# A nanobody against an acylphosphatase

The target is an acylphosphatase from Oxalobacteraceae.

Target sequence: MAKLLVITGLVQGVGYRASFEAQARALRLSGWVRNRRDGSVQALVRGEPDALEKIVAWSRRGPAAAVVSEVTVTEADDASVPENRFDVRPTA

Starting nanobody, numbered sequentially along the chain: QVQLVESGGGLVQPGGRLRLSCAASGFTSGDYAVQWYRQSPGTERELVAAISPGGDYIDYGDSVKGRFTISRDNAKTTVYLEMNSLKPEDTATYYCSAGRRRVKYWGRGTQVTVSS

Modelled complex:
């Protein structure tokens, strides 16, 4: 199962991606996280439903310096997600 | 009581440089993250640079990386954007945004125009 998250707010320049990566790895999720040009953060996560639920909940809080306005979650095709790895990708 | 005031915009030739300031009042020293955004008429607002409260996390938009530098002086509650090698496509209104405790604030913007 895979989910695409779009996170808006004051979420760049606050350690959001690094913290997201740490959470994803601790939950044994595969996928990636990246900054978007509009200031948002985008993530694609694949794993067990309970782990996905946990990272979505965490994403609404973020690290202490973040100001998260909204997290939009959509279902995603898990065939496009590399297994057993989590990457921080370049801005797109 | 929180206010953000941008300054330092103006008209500059291609290849030139400017330094923008985002002066904050109503924040405690060093307790806020800052982002610079820009927008041209007919385009979406884009993130230019971002800096954490302690200065230990910095992000740049791809189109400005290597040319712009964000920094902060917490004693003056001011964040700077040093813009080098300016191009006509950098022409925009530049806004700073800052936040803490789940509240986000915006400045009024400062115009940067890069033209011959």
């Amino acid at each position: 199962m895979a989910k695409l998250l779009v996170i808006t707010g004051l979420v760049q320049g606050v350690g959001y991606r690094a913290s997201f990566e740490a959470q994803a790895r601790a939950l044994r999720l595969s996928g990636w996280v990246r900054n978007r040009r509009d200031g948002s953060v985008q993530a694609l996560v694949r794993g067990e439903p309970d782990a996905l639920e946990k990272i979505v909940a965490w994403s609404r809080r973020g690290p202490a310096a973040a100001v998260v306005s909204e997290v939009t979650v959509t279902e995603a095709d898990d065939a496009s997600v590399p297994e057993n790895r989590f990457d921080v990708r370049p801005t797109a | 009581q929180v206010q953000l005031v941008e300054s330092g915009g103006g008209l500059v030739q291609p290849g030139g440089r400017l330094r923008l300031s985002c002066a904050a009042s109503g924040f405690t020293s060093g307790d806020y993250a800052v982002q610079w955004y820009r927008q041209s008429p007919g385009t979406e607002r884009e993130l230019v640079a971002a800096i954490s409260p302690g200065g230990d996390y910095i992000d740049y938009g791809d189109s400005v990386k290597g040319r712009f530098t964000i920094s902060r002086d917490n004693a003056k509650t001011t964040v700077y954007l040093e813009m080098n090698s300016l191009k006509p496509e950098d022409t925009a209104t530049y806004y700073c945004s800052a936040g803490r405790r789940r509240v986000k604030y915006w400045g009024r913007g400062t115009q940067v125009t890069v033209s011959s």

All the structures and binding effects we discuss are computer predictions, not laboratory measurements.

## CDR2 and its surroundings

We begin with G54R and Y57L, which together leave the binder's predicted affinity essentially unaltered. Position 54 makes no lasting contact as either glycine or arginine. The binder's Tyr57 lies along the target's loop residues Gly13, Val14 and Gly15, while leucine keeps only Val14, perhaps enough of a hydrophobic foothold. The starting design remains the running best.

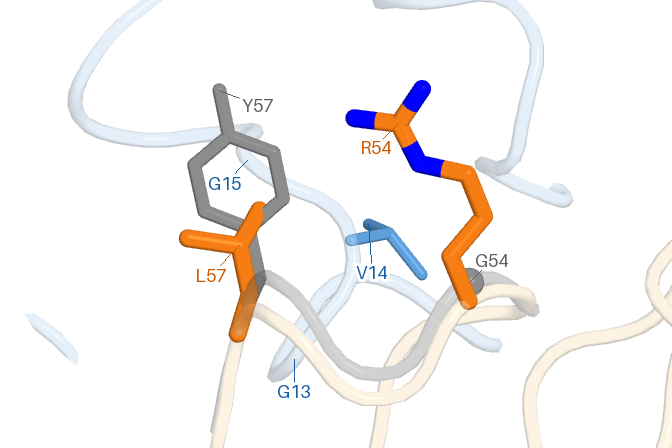
Y57L and G54R are shown with the target's Gly13, Val14 and Gly15, with old side chains gray, new ones orange and target residues blue. These views use one predicted model apiece and draw its polar contacts as dashes; a bond that most other predictions lack is treated as absent in the text.

Next, the S52T and A98V substitutions sharply reduce predicted affinity. The binder's Ser52 shares a backbone-to-backbone hydrogen bond with the target's Gly13, and Ala98 in CDR3 grazes the target's Leu10. The variant cannot be placed reliably on the target. Both new side chains branch close to the backbone, so either might crowd the fit.

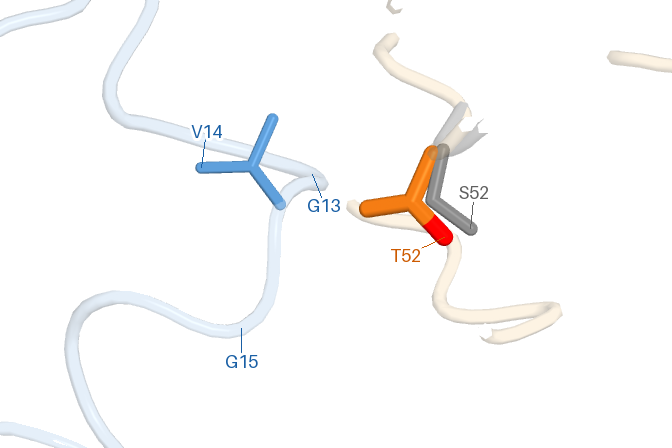
S52T, overlaid on the earlier design's pose, is shown with the target's Gly13, Val14 and Gly15.

It would seem that D59Q with K104F leaves predicted affinity far lower. The binder's Asp59 forms a salt bridge with the target's Arg17, hydrogen-bonds to its Asn35, and both touches Gly13 and hydrogen-bonds to its backbone. Lys104 in CDR3 rests on the target's Leu10. No convincing complex emerges after the change. Glutamine cannot make the salt bridge, a plausible cause, though the phenylalanine may also contribute.

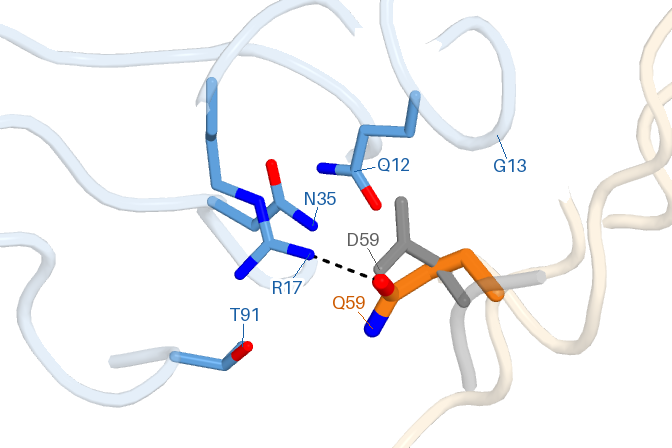
D59Q is shown with the target's Gln12, Gly13, Arg17, Asn35 and Thr91.

With I51Y and S52W, the variant's predicted affinity decreases steeply. The binder's Ile51 only brushes the target's Gly13, beside the backbone bond from Ser52. With two large rings here, the binding arrangement becomes uncertain, possibly because the backbones can no longer approach each other.

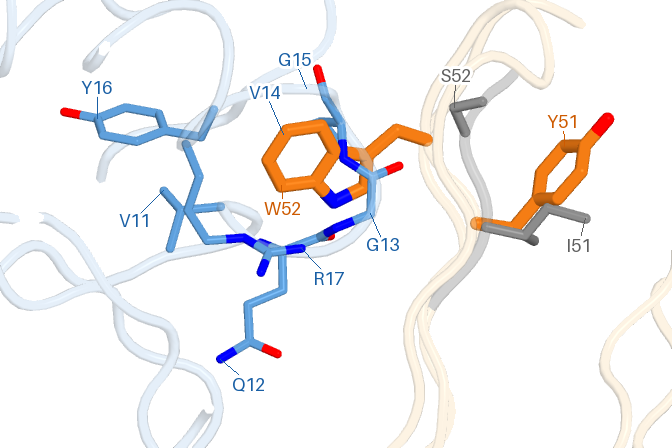
S52W and I51Y, overlaid on the earlier design's pose, are shown with the target's stretch from Val11 to Arg17.

A33R and R102F make modelled binding much weaker. The binder's Ala33, in CDR1, sits just within reach of the target's Leu10, Val14 and Ala65. Arg102, in CDR3, leans against the target's Arg61 and hydrogen-bonds to its backbone. The variant finds no dependable position. A long, charged side chain may not suit the nonpolar patch facing position 33, but we cannot separate that from losing Arg102.

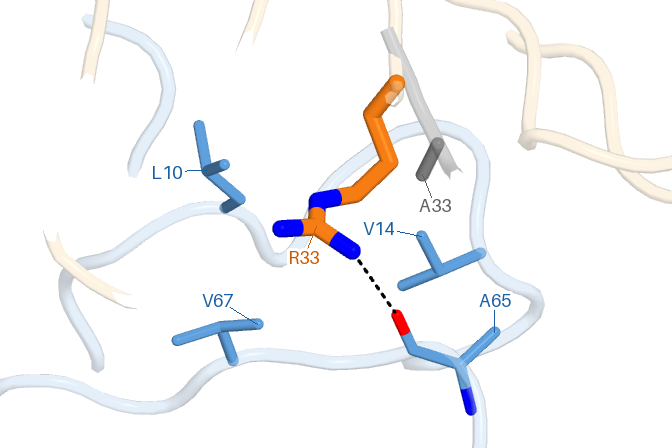
A33R is shown with the target's Leu10, Val14, Ala65 and Val67.

The S52D and Y57H change is roughly neutral for predicted binding. The binder's Asp52 keeps the backbone bond to the target's Gly13 and adds contact with Val14, while His57 covers Gly13, Val14 and Gly15 as tyrosine does. So serine is not essential at 52, which makes sense for a bond formed by the main chain. We still hold the starting design.

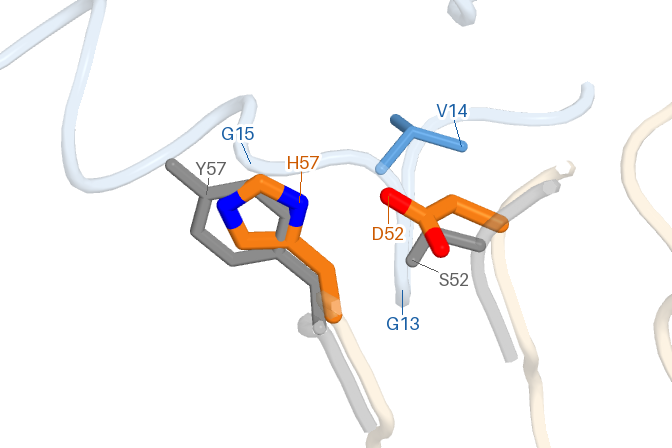
Y57H and S52D are shown with the target's Gly13, Val14 and Gly15.

## Around the target's Leu10

Within the binder's CDR3, V103S and K104L increase predicted affinity. Position 103 skims the target's Val67 before and after, and leucine meets the target's Leu10 as lysine did. The contacts alone do not explain the gain, though an uncharged side chain may be more comfortable beside Leu10. Both mutations are carried forward as the new running best.

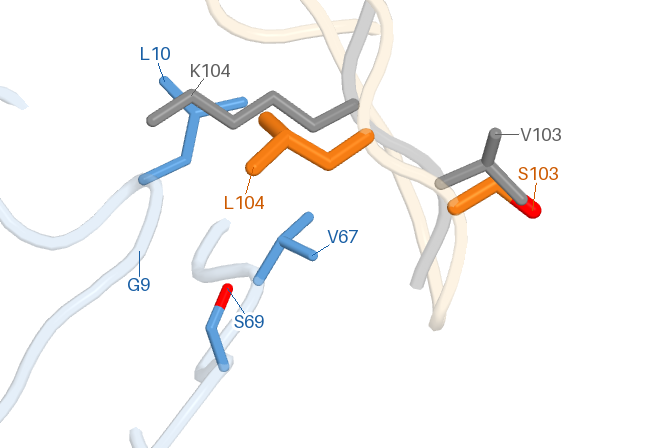
K104L and V103S are shown with the target's Gly9, Leu10, Val67 and Ser69.

The Q35R and P53Q substitutions greatly reduce expected affinity. The binder's Gln35, in CDR1, lies against the target's Leu10 and hydrogen-bonds to the backbone of its Gln12. Pro53, in CDR2, sits against the target's Ala65. No trustworthy placement survives. Arginine may be too long for the hydrogen bond, or losing proline may loosen CDR2.

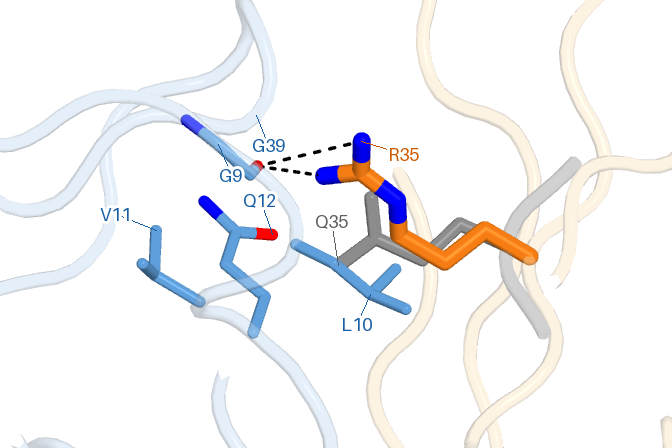
Q35R is shown with the target's Gly9, Leu10, Val11, Gln12 and Gly39.

## Along the target's Gly13 to Arg17

It would seem that D59T with R101E leaves modelled affinity much lower. The binder's Arg101, in CDR3, only grazes the target's Ala66 and Val67, whereas Asp59 holds the network with Gly13, Arg17 and Asn35. The variant has no well-defined bound position. Threonine, like glutamine, lacks the negative charge, which points toward Asp59, although reversing the charge at 101 could matter too.

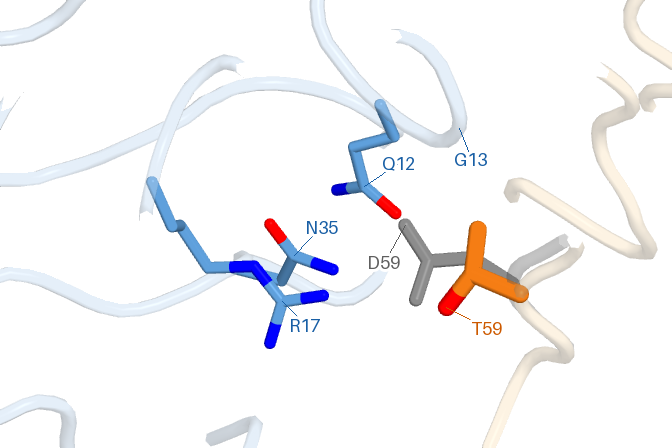
D59T, overlaid on the earlier design's pose, is shown with the target's Gln12, Gly13, Arg17 and Asn35.

The G30S and Y57D variant's predicted affinity decreases. Position 30, in CDR1, has no consistent contact either way. The binder's Asp57 keeps the target's Gly13 but gives up Val14 and Gly15, so a short, charged side chain appears to cover this surface poorly.

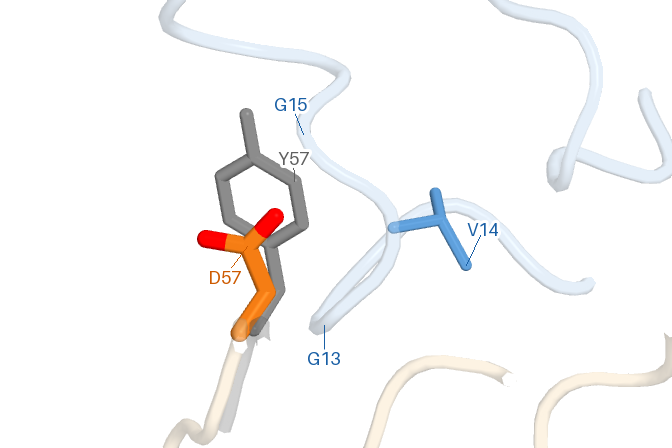
Y57D is shown with the target's Gly13, Val14 and Gly15.

Y57S and A98N make predicted binding far weaker. We replace the binder's ring over the target's Gly13 to Gly15 with a small serine, and put a larger, polar residue near its Leu10. The resulting complex is too uncertain to read contacts from. Lost coverage, crowding at 98, or both could be responsible.

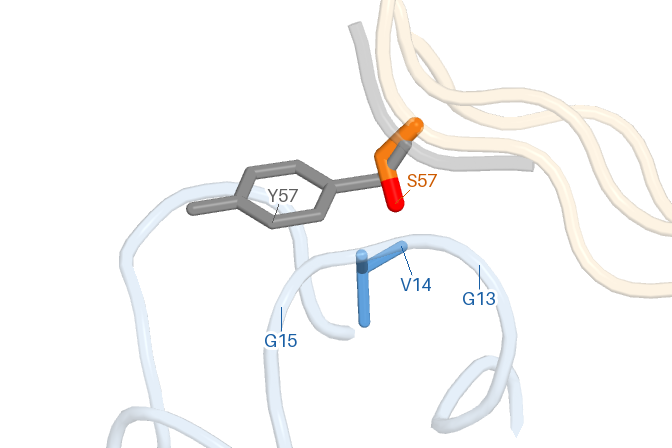
Y57S, overlaid on the earlier design's pose, is shown with the target's Gly13, Val14 and Gly15.

## The three CDRs at Leu10 and Val14

The A33M and R101K change hurts predicted binding badly. In the running best, the binder's Ala33 rests against the target's Leu10, and methionine keeps that contact and adds Val14. Lys101 brushes the target's Ala66 and Val67 just as arginine does. These contacts do not account for the drop, but both replacements for Ala33 are larger, so space may be limited.

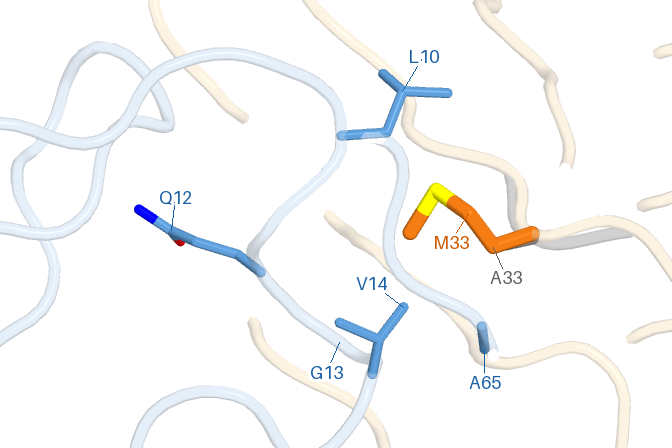
A33M is shown with the target's Leu10, Gln12, Gly13, Val14 and Ala65.

Within the binder, S103M and L104Q do not appreciably alter predicted affinity. Met103 is still at the fringe of the target's Val67, and Gln104 still lies against its Leu10. Position 104 evidently need not be strictly hydrophobic, at least in this pairing. The running best keeps Ser103 and Leu104.

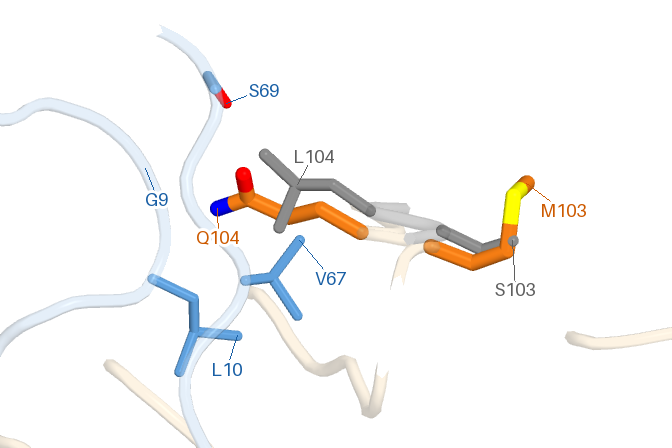
L104Q and S103M are shown with the target's Gly9, Leu10, Val67 and Ser69.

The Y57F and I58T substitutions reduce computed affinity. The binder's position 58 has no persistent target contact with either residue. Phe57 retains the target's Gly15 but loses Gly13 and Val14. A ring alone may therefore be insufficient, though threonine next door could be shifting how it sits.

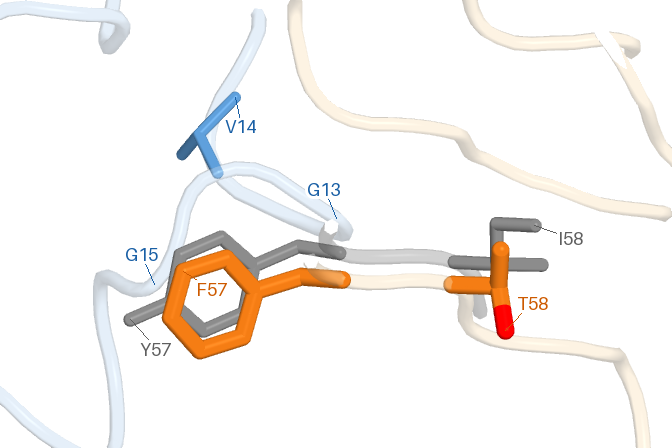
Y57F and I58T are shown with the target's Gly13, Val14 and Gly15.

It would seem that G55A with L104M leaves predicted affinity higher. The binder's Met104 keeps the target's Leu10 and also reaches Gly9, plausibly because it is longer and more flexible than leucine. Position 55, in CDR2, makes no steady contact before or after, though alanine might stiffen the loop. We cannot divide the credit, and both mutations join the running best.

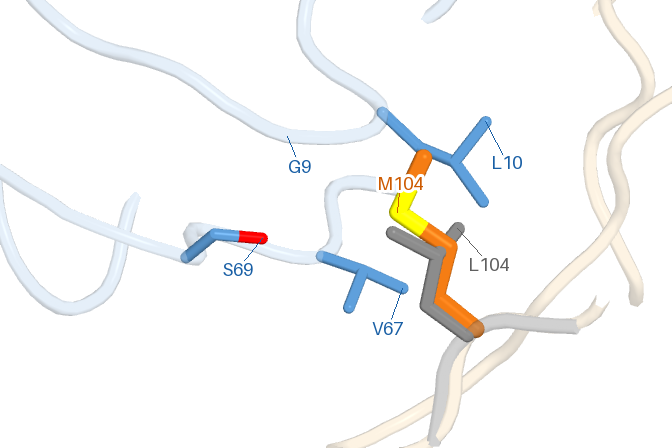
L104M is shown with the target's Gly9, Leu10, Val67 and Ser69.

The Y57E and M104L variant's predicted affinity decreases sharply. The binder's Glu57 touches the target's Gly13 and Gly15 but misses Val14, and returning to Leu104 gives up the target's Gly9. Since leucine served in an earlier running best, suspicion falls more on glutamate, which echoes aspartate at this position. Neither mutation is kept.

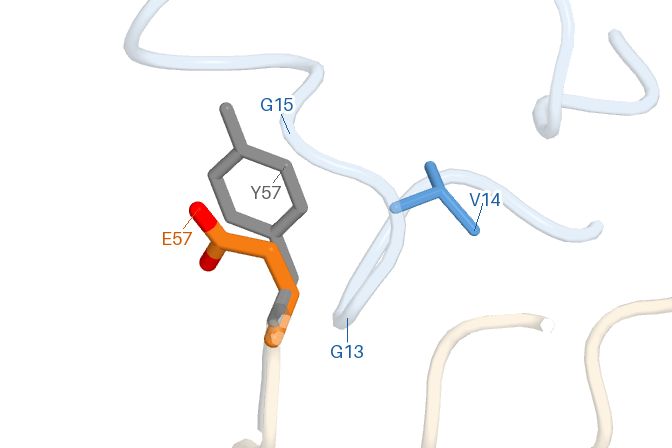
Y57E is shown with the target's Gly13, Val14 and Gly15.

## The whole interface

The best design overall carries G55A, V103S and K104M relative to the start. It is predicted to bind far better than the starting nanobody, with moderate confidence in the modelled interface.

Final sequence: QVQLVESGGGLVQPGGRLRLSCAASGFTSGDYAVQWYRQSPGTERELVAAISPGADYIDYGDSVKGRFTISRDNAKTTVYLEMNSLKPEDTATYYCSAGRRRSMYWGRGTQVTVSS

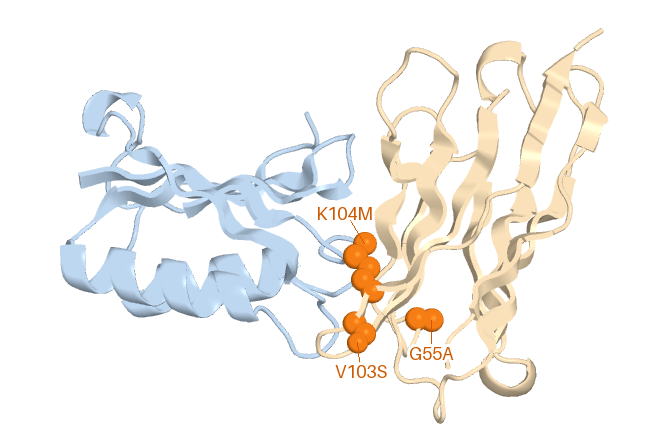
The final complex shows the target in pale blue and the binder in pale orange, with side chains that differ from the start as orange spheres.

So what does this target want? The predictions favor a binder that follows its loop from Gly9 to Gly15. They keep the binder's Asp59, whose carboxylate suits the target's Arg17 and Asn35, and Gln35, which meets Leu10 and the Gln12 backbone. Backbone hydrogen bonds join the binder's Ser52 to Gly13 and its framework Leu47 to Arg37. Compact nonpolar side chains complete the fit: Leu47 against the target's Gln12 and Gly39, Ala50 against Gln12, and Pro53 against Ala65.

At binder position 57, the predictions favor a side chain that reaches the target's Val14. Tyrosine, histidine and leucine all do, while each modelled variant that loses this contact fares worse. At 104, they favor an uncharged, fairly long side chain beside the target's Leu10, with methionine, which also reaches Gly9, in the best design.

They disfavor removing the charge at binder position 59, putting an acid at 57, enlarging Ala33 or Ala98, and placing threonine or tryptophan at 52. Every step changes two residues at once, so these preferences remain inferences about predicted binding.